# Mutational analysis of a minibinder against a Weissella PemK/MazF toxin

The target is a type II toxin-antitoxin system PemK/MazF family toxin from Weissella.

Target sequence: MNSDYVPEKGDIVLVDFSPSRGEEIAKRRPAVVLSTPGYYLTSGLVIVVPITHATNNRLRDTFIPFETDADVDGLINPFQVRSMSVKGRHIAYAGGQVDENTLNQVFQFLDFALDR

Starting binder sequence: SEELLELMRLAAPYMRQVIEADAAQGDKFDPDDMSKATAGVTDEQIGIMISVHKFMMEEPDAFRAAFAEMQ

Backbone model:
Amino acid sequence: MNSDYVPEKGDIVLVDFSPSRGEEIAKRRPAVVLSTPGYYLTSGLVIVVPITHATNNRLRDTFIPFETDADVDGLINPFQVRSMSVKGRHIAYAGGQVDENTLNQVFQFLDFALDR
Amino acid sequence: SEELLELMRLAAPYMRQVIEADAAQGDKFDPDDMSKATAGVTDEQIGIMISVHKFMMEEPDAFRAAFAEMQ
Repeated sequence: MNSDYVPEKGDIVLVDFSPSRGEEIAKRRPAVVLSTPGYYLTSGLVIVVPITHATNNRLRDTFIPFETDADVDGLINPFQVRSMSVKGRHIAYAGGQVDENTLNQVFQFLDFALDR
Repeated sequence: SEELLELMRLAAPYMRQVIEADAAQGDKFDPDDMSKATAGVTDEQIGIMISVHKFMMEEPDAFRAAFAEMQ
């Protein structure tokens, strides 16, 4: 039973994206946790960026490669930052974290893109 | 450098626009599809964002220094 999982920055998790799509089956995809344990403990939420293999788009060359011990591959899409309910999205730890350099690159991107 | 700083200032609003347009999709967003979020962005603007991204990855200390100057 994994009832005590507390997401930490850099964790790779599996997420049910779009579980409110009515009749469609939710997309279960990996994502990288950006938020702190304290954020989860106070809100039930986690901030994530998805990992995708879909490279057929105009922004592909801005996606971020990563290293991990988890059995997960793909590219981090830093444009799709989301706050999501851990319970509502059935978020589960995927067995590893992204490397620290990659995590710093994601934060550097977000600092730059969102800072006026 | 001055050239990097000018490029970053040009790119930042377009990157923010894409993030905000994607966020506006709420629960309907698709983690495998950026087409709606990029509908308002030209190929030239995409190219500028790619250039800043490459510099961020290849020259992180220079990028960080330029970003500090933007503050």

All structures and effects on binding described here are computational predictions, not measurements.

1. The first mutant carries K28E/F29W in a loop of the starting design, which serves as the reference. Binder K28 grazes target R21, while F29 rests against target F17, Q80, R82 and M84. Set against the reference, the mutant is indistinguishable in predicted binding. E28 makes no lasting contact, W29 exchanges target Q80 for P50, and binder D32 loses its salt bridge to target K27. The site appears to accommodate a larger aromatic ring, but neither mutation is kept.

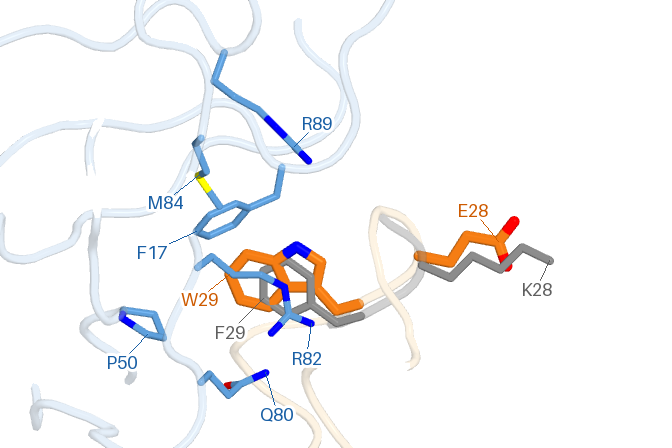
F29W and K28E near target F17, P50, Q80, R82 and M84, with old side chains in gray, new ones in orange and target residues in blue. Here and below, any dashes link polar atoms that lie close in one sampled model; only those that persist from model to model count as bonds in the text.

2. M56L/Q71N alters a helix 3 methionine lying against target Q108 and F109, and the terminal glutamine, which hydrogen-bonds to target D115. This mutant is expected to bind about as well as the reference. L56 and N71 retain the same partners, probably because each preserves the chemistry of the original. Additional backbone hydrogen bonds elsewhere bring no evident benefit, and the reference stands.

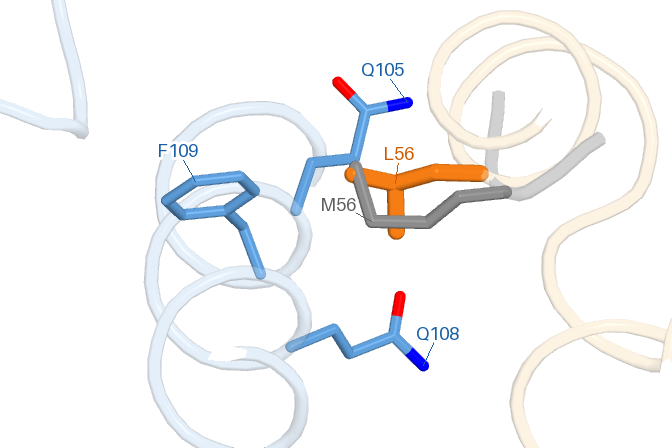
M56L beside target Q105, Q108 and F109.

3. M57L/F63L replaces binder M57, which contacts target Q105, and binder F63, which meets target Q108 and F112 from helix 4. The predicted consequence for complex formation is a loss. Both leucines only skim the target, and binder M56 loses contact with target Q108. Leucine may lack the reach of methionine or the broad face of phenylalanine, although the effects cannot be separated. The pair is dropped.

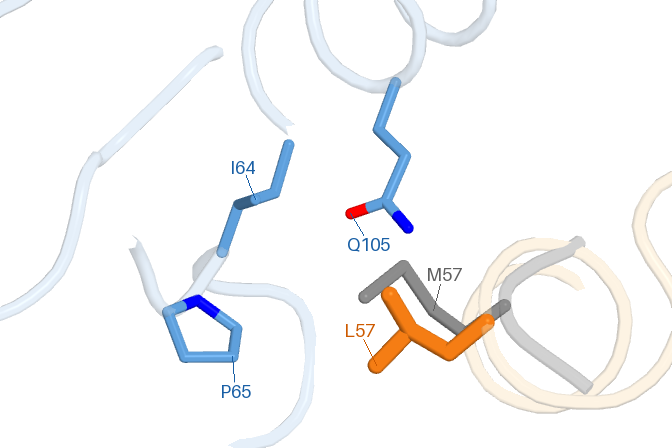
M57L with target I64, P65 and Q105.

4. I19L/F29Y changes a helix 1 isoleucine that touches target F79 and L114, along with the loop phenylalanine beside target F17, Q80, R82 and M84. Compared with the reference, modelled binding is essentially the same. L19 keeps its partners and adds target A113, and Y29 reproduces the phenylalanine's contacts. Similar side chains seem interchangeable here, and the reference is unchanged.

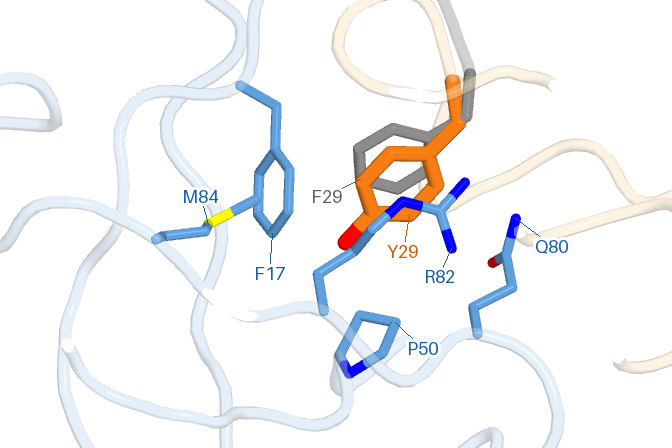
F29Y among target F17, P50, Q80, R82 and M84.

5. A12F/M57N enlarges a helix 1 alanine that faces target F112 and shortens the methionine next to target Q105. The mutant is predicted to bind less tightly than the reference and is set aside. F12 spreads across target F112, A113, L114 and D115, but binder I19 loses target L114, and N57 scarcely reaches Q105. The ring may disturb the seating of helix 1, or the missing methionine may matter, as it might in mutant 3.

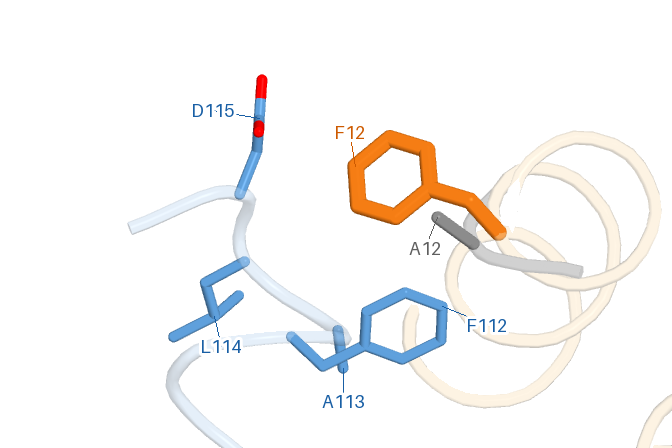
A12F alongside target F112, A113, L114 and D115.

6. In I19V/E20I, both mutations fall in helix 1, where I19 contacts target F79 and L114 and E20 has no persistent partner. The computed effect on complex formation is negligible. V19 retains F79 but no longer reaches L114, and I20 stays clear of the target. The L114 contact therefore looks dispensable, and its loss alone is unlikely to explain other outcomes. Neither mutation is retained.

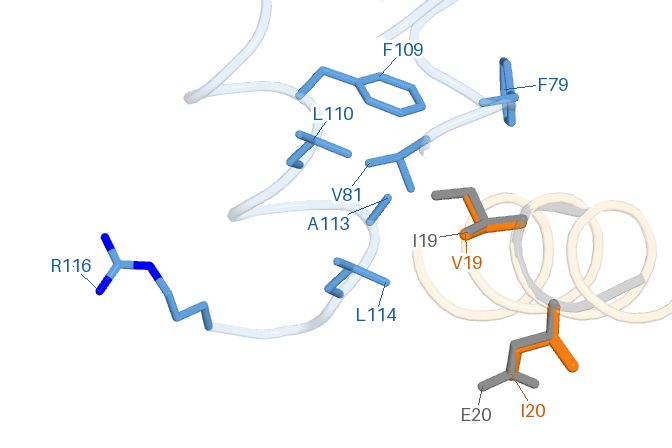
I19V and E20I with nearby target residues, including F79, F109 and L114.

7. A12Y/M56F puts aromatic rings in place of the alanine facing target F112 and the methionine against target Q108 and F109. Predicted binding is inferior to that of the reference, which stays in place. Y12 adds target A113 and F56 adds target Q105, while binder F63 loses target Q108. Together with mutant 5, this suggests that position 12 has little room for a ring, though F56 could also be responsible.

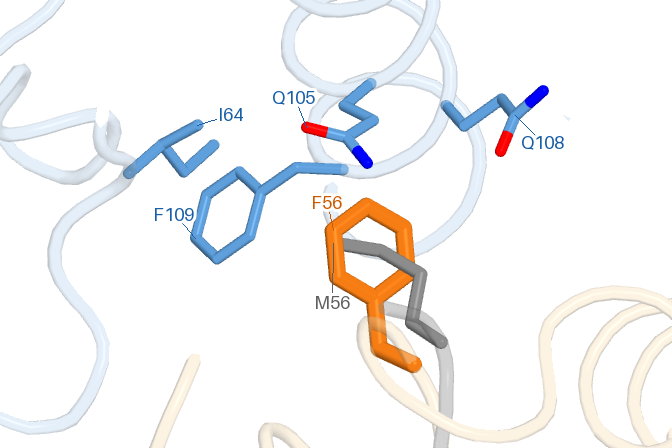
M56F near target I64, Q105, Q108 and F109.

8. A11N/T38L alters binder A11, which has no stable target contact, and T38 in helix 2, which touches target L59 and forms a backbone hydrogen bond with target R58. Weaker binding than the reference is expected, and the pair is discarded. L38 preserves both interactions and also leans on R58. N11 brushes target F112, while binder A12 loses that ring and binder D27 loses its salt bridge to target R89. A polar amide may suit the surroundings of F112 poorly, but its effect is not isolated.

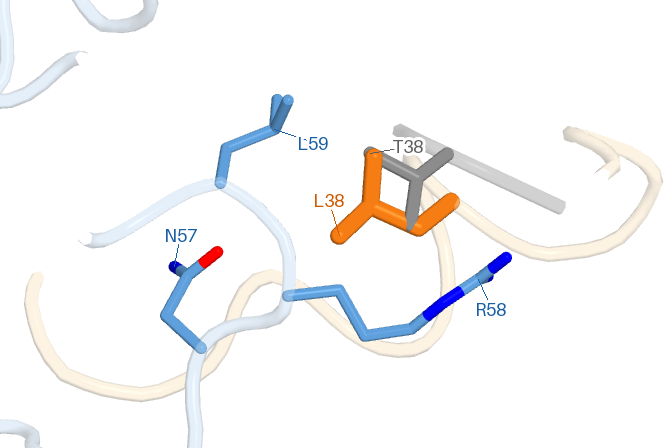
T38L next to target N57, R58 and L59.

9. R16S/E20A removes opposite charges from helix 1, where R16 lightly touches target A113 and D115 and E20 has no regular contact. No appreciable difference in complex formation is predicted. S16 remains marginally in contact with A113, and A20 finds no partner. Both charges appear peripheral to the interface, and the reference is retained.

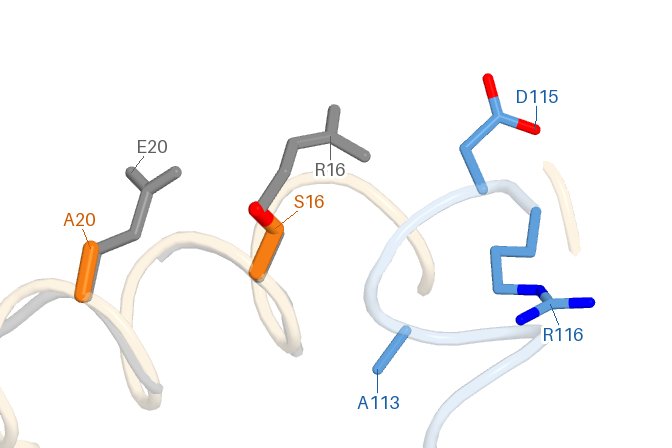
R16S and E20A with target A113, D115 and R116.

10. R16Y/T42H replaces the same arginine near target A113 and D115, plus a loop threonine that makes a backbone hydrogen bond to target R58. In the modelled comparison, mutant and reference bind about equally. Y16 settles against A113, whereas H42 loses the hydrogen bond and only grazes R58. A small gain and a small loss may cancel, or neither may matter much. The mutations are not carried forward.

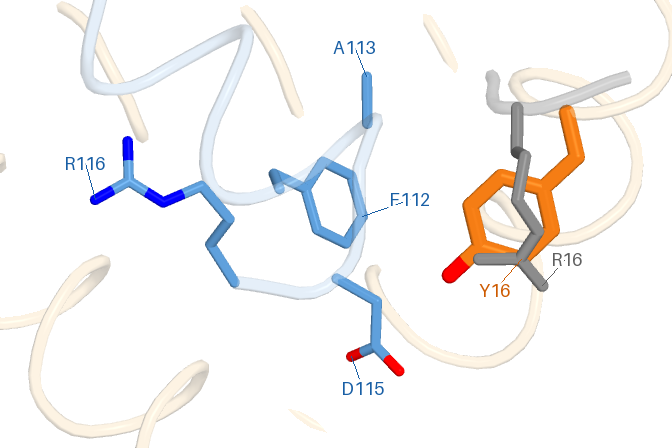
R16Y beside target F112, A113, D115 and R116.

11. F29N/M56I substitutes the ring lying against target F17, Q80, R82 and M84, and the methionine contacting target Q108 and F109. The mutant is predicted to bind less avidly than the reference and is rejected. N29 keeps only faint contact with F17 and R82, and binder P31 and D32 disengage from target K27. I56 trades target Q108 for Q105. Mutant 1 tolerates the same K27 losses, so the missing ring is a likelier cause, although the branched I56 may contribute.

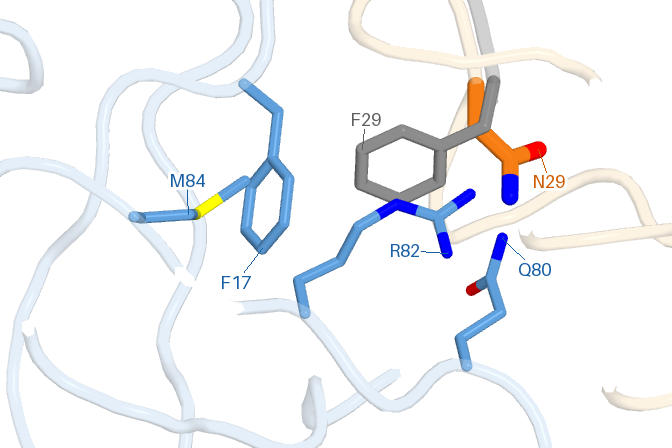
F29N near target F17, Q80, R82 and M84.

12. A23M/H53F changes a helix 1 alanine just within reach of target R82, and a helix 3 histidine that contacts target T62 and hydrogen-bonds to the backbone of D61 and T62. The computed result for complex formation is a gain, and this mutant becomes the reference. F53 gives up the hydrogen bonds but lies against target D61, T62, I64 and F109, while M23 lightly touches target V81 and R82. A nonpolar ring plausibly suits I64 and F109, but the gain belongs to the pair.

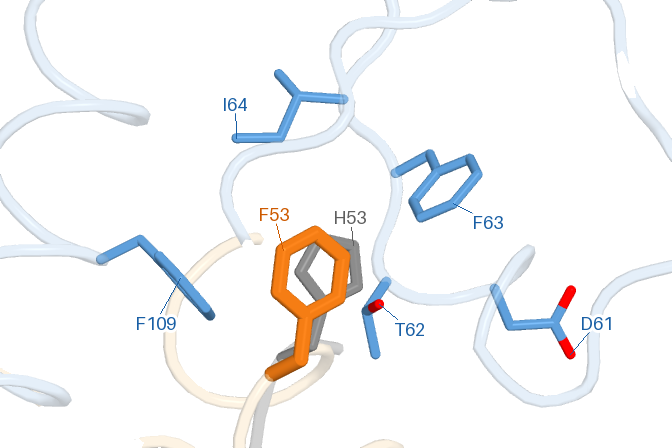
H53F among target D61, T62, F63, I64 and F109.

13. F63Y/R64F modifies helix 4 of the new reference, where binder F63 contacts target Q108 and F112 and binder R64 skims Q108. Set against the reference, its predicted binding is far inferior, and it is abandoned. Y63 retains only F112, F64 takes up Q108, and binder Q71 loses its hydrogen bond to target D115. These modest shifts do not explain so large a loss. A poorly accommodated hydroxyl or the removal of a surface charge may be involved.

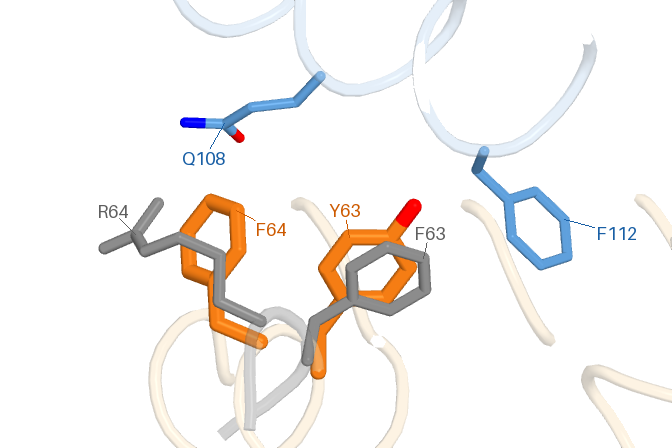
Binder mutations F63Y and R64F with target Q108 and F112.

14. D22N/F67W combines mutations in helices 1 and 4. Binder D22 touches and hydrogen-bonds to target Q80, and forms a salt bridge and a backbone hydrogen bond with target R82. Binder F67 contacts target D111, F112 and D115. The mutant is expected to bind more tightly than the reference and replaces it. N22 loses the salt bridge and the Q80 hydrogen bond, keeps the R82 backbone bond and gains one to the backbone of target F79. Unlike a carboxylate, its amide can donate a hydrogen bond to a backbone carbonyl. W67 covers the same residues as before with a larger ring. Either change could account for the improvement.

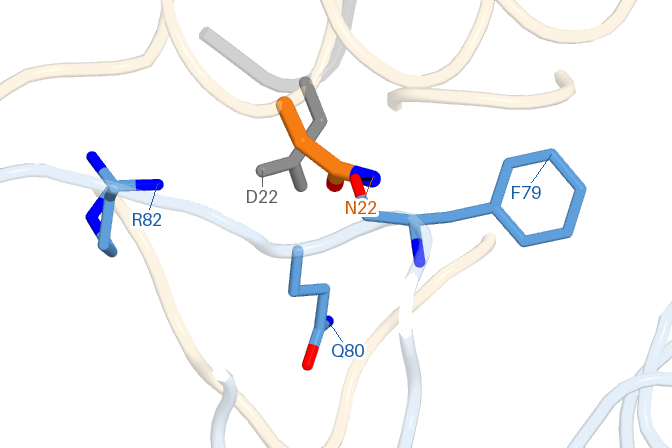
D22N beside target F79, Q80 and R82.

15. D33S/F53A alters a loop aspartate in marginal contact with target Q80, and the ring now resting on target T62, I64 and F109. Complex formation is predicted to be about the same, so the reference stands. A53 touches only T62, but S33 and binder D30 gain backbone hydrogen bonds to Q80, and binder M34 reaches target L59 and F63. These contacts may compensate, or the ring may matter less than mutant 12 suggests.

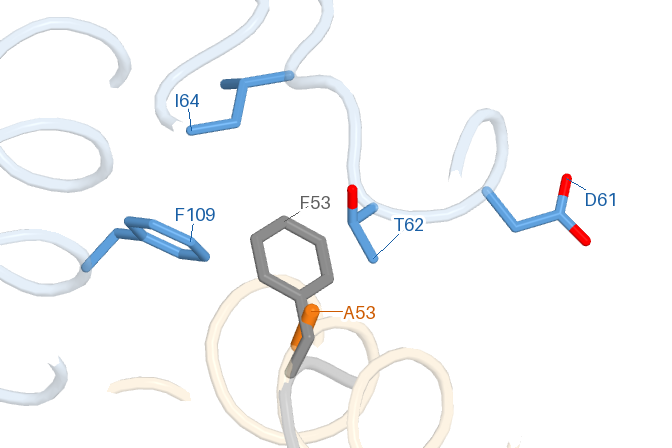
F53A with target D61, T62, I64 and F109.

16. I19F/I50F enlarges binder I19, which now contacts target F79, F109 and L114, and I50 in helix 3, which contacts target D61. Modelled binding falls far below that of the reference, and neither mutation is kept. F19 exchanges F109 for target V81, which binder M23 loses, and F50 adds target T62. Binder F29 also loses target P50. Since leucine and valine are tolerated at position 19 in earlier mutants, crowding by one or both rings is a reasonable inference.

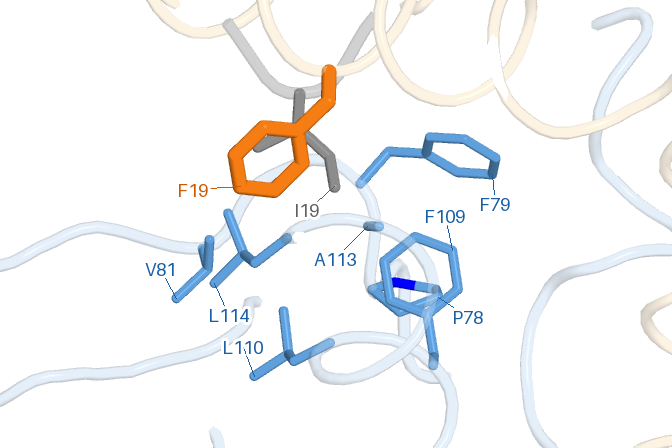
I19F amid target residues including F79, V81, F109 and L114.

17. M23L/D30L places leucines at binder M23, which touches target V81, and at loop residue D30, which lies against target K27 in a salt bridge. The mutant is predicted to bind far more weakly than the reference and is not adopted. L23 retains V81, but L30 loses K27 and merely brushes target Q80. Binder P31 separates from target F17 and K27, and binder N22 loses its backbone bond to target R82. Removing the acid probably unsettles the loop, although a contribution from L23 cannot be excluded.

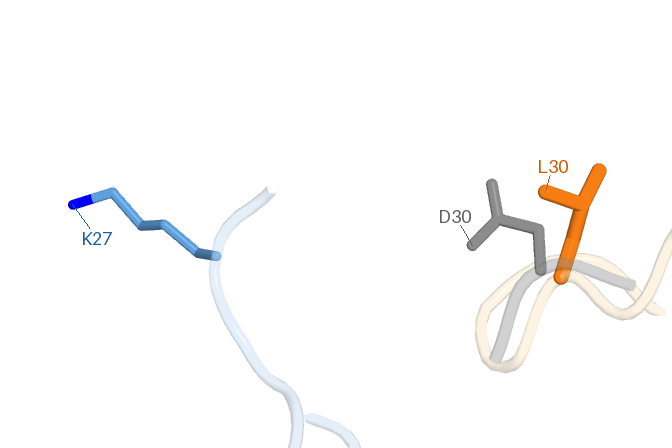
D30L and target K27.

The best design is mutant 14, which carries D22N/A23M/H53F/F67W and is predicted to bind far better than the starting design. Its interface is modelled with confidence.

Final binder sequence: SEELLELMRLAAPYMRQVIEANMAQGDKFDPDDMSKATAGVTDEQIGIMISVFKFMMEEPDAFRAAWAEMQ

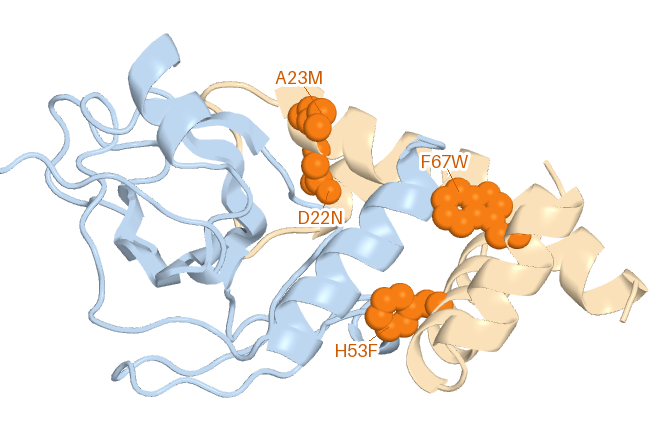
The final complex, with the target in pale blue, the binder in pale orange and side chains that differ from the start as orange spheres.

The predictions favor a binder that covers target F79, F109 and F112 with well-fitted nonpolar side chains. Binder M8, A12, M15, V18, I19, M49, V52, M56, F63 and W67 supply much of this surface. The preferred pattern is a small residue at position 12, an aliphatic one at 19, methionine or leucine at 56, methionine at 57 and phenylalanine at 63. M23 with F53, and N22 with W67, are favored as pairs, and no mutation is tested alone.

In the loop after helix 1, the predictions favor an aromatic residue at position 29 against target F17 and R82, and an acid at 30 facing target K27. The salt bridges from binder D27 to target R89, D32 to target K27 and R29, and D43 to target R58 are present in the final model, though these binder positions are never varied. Changes associated with weaker predicted binding, and so best avoided, include rings at position 12 or at 19 and 50 together, F63Y/R64F, A11N/T38L, and removal of the ring at 29 or the charge at 30. Added bulk often creates new contacts without improving the prediction, so fit appears to matter more than size.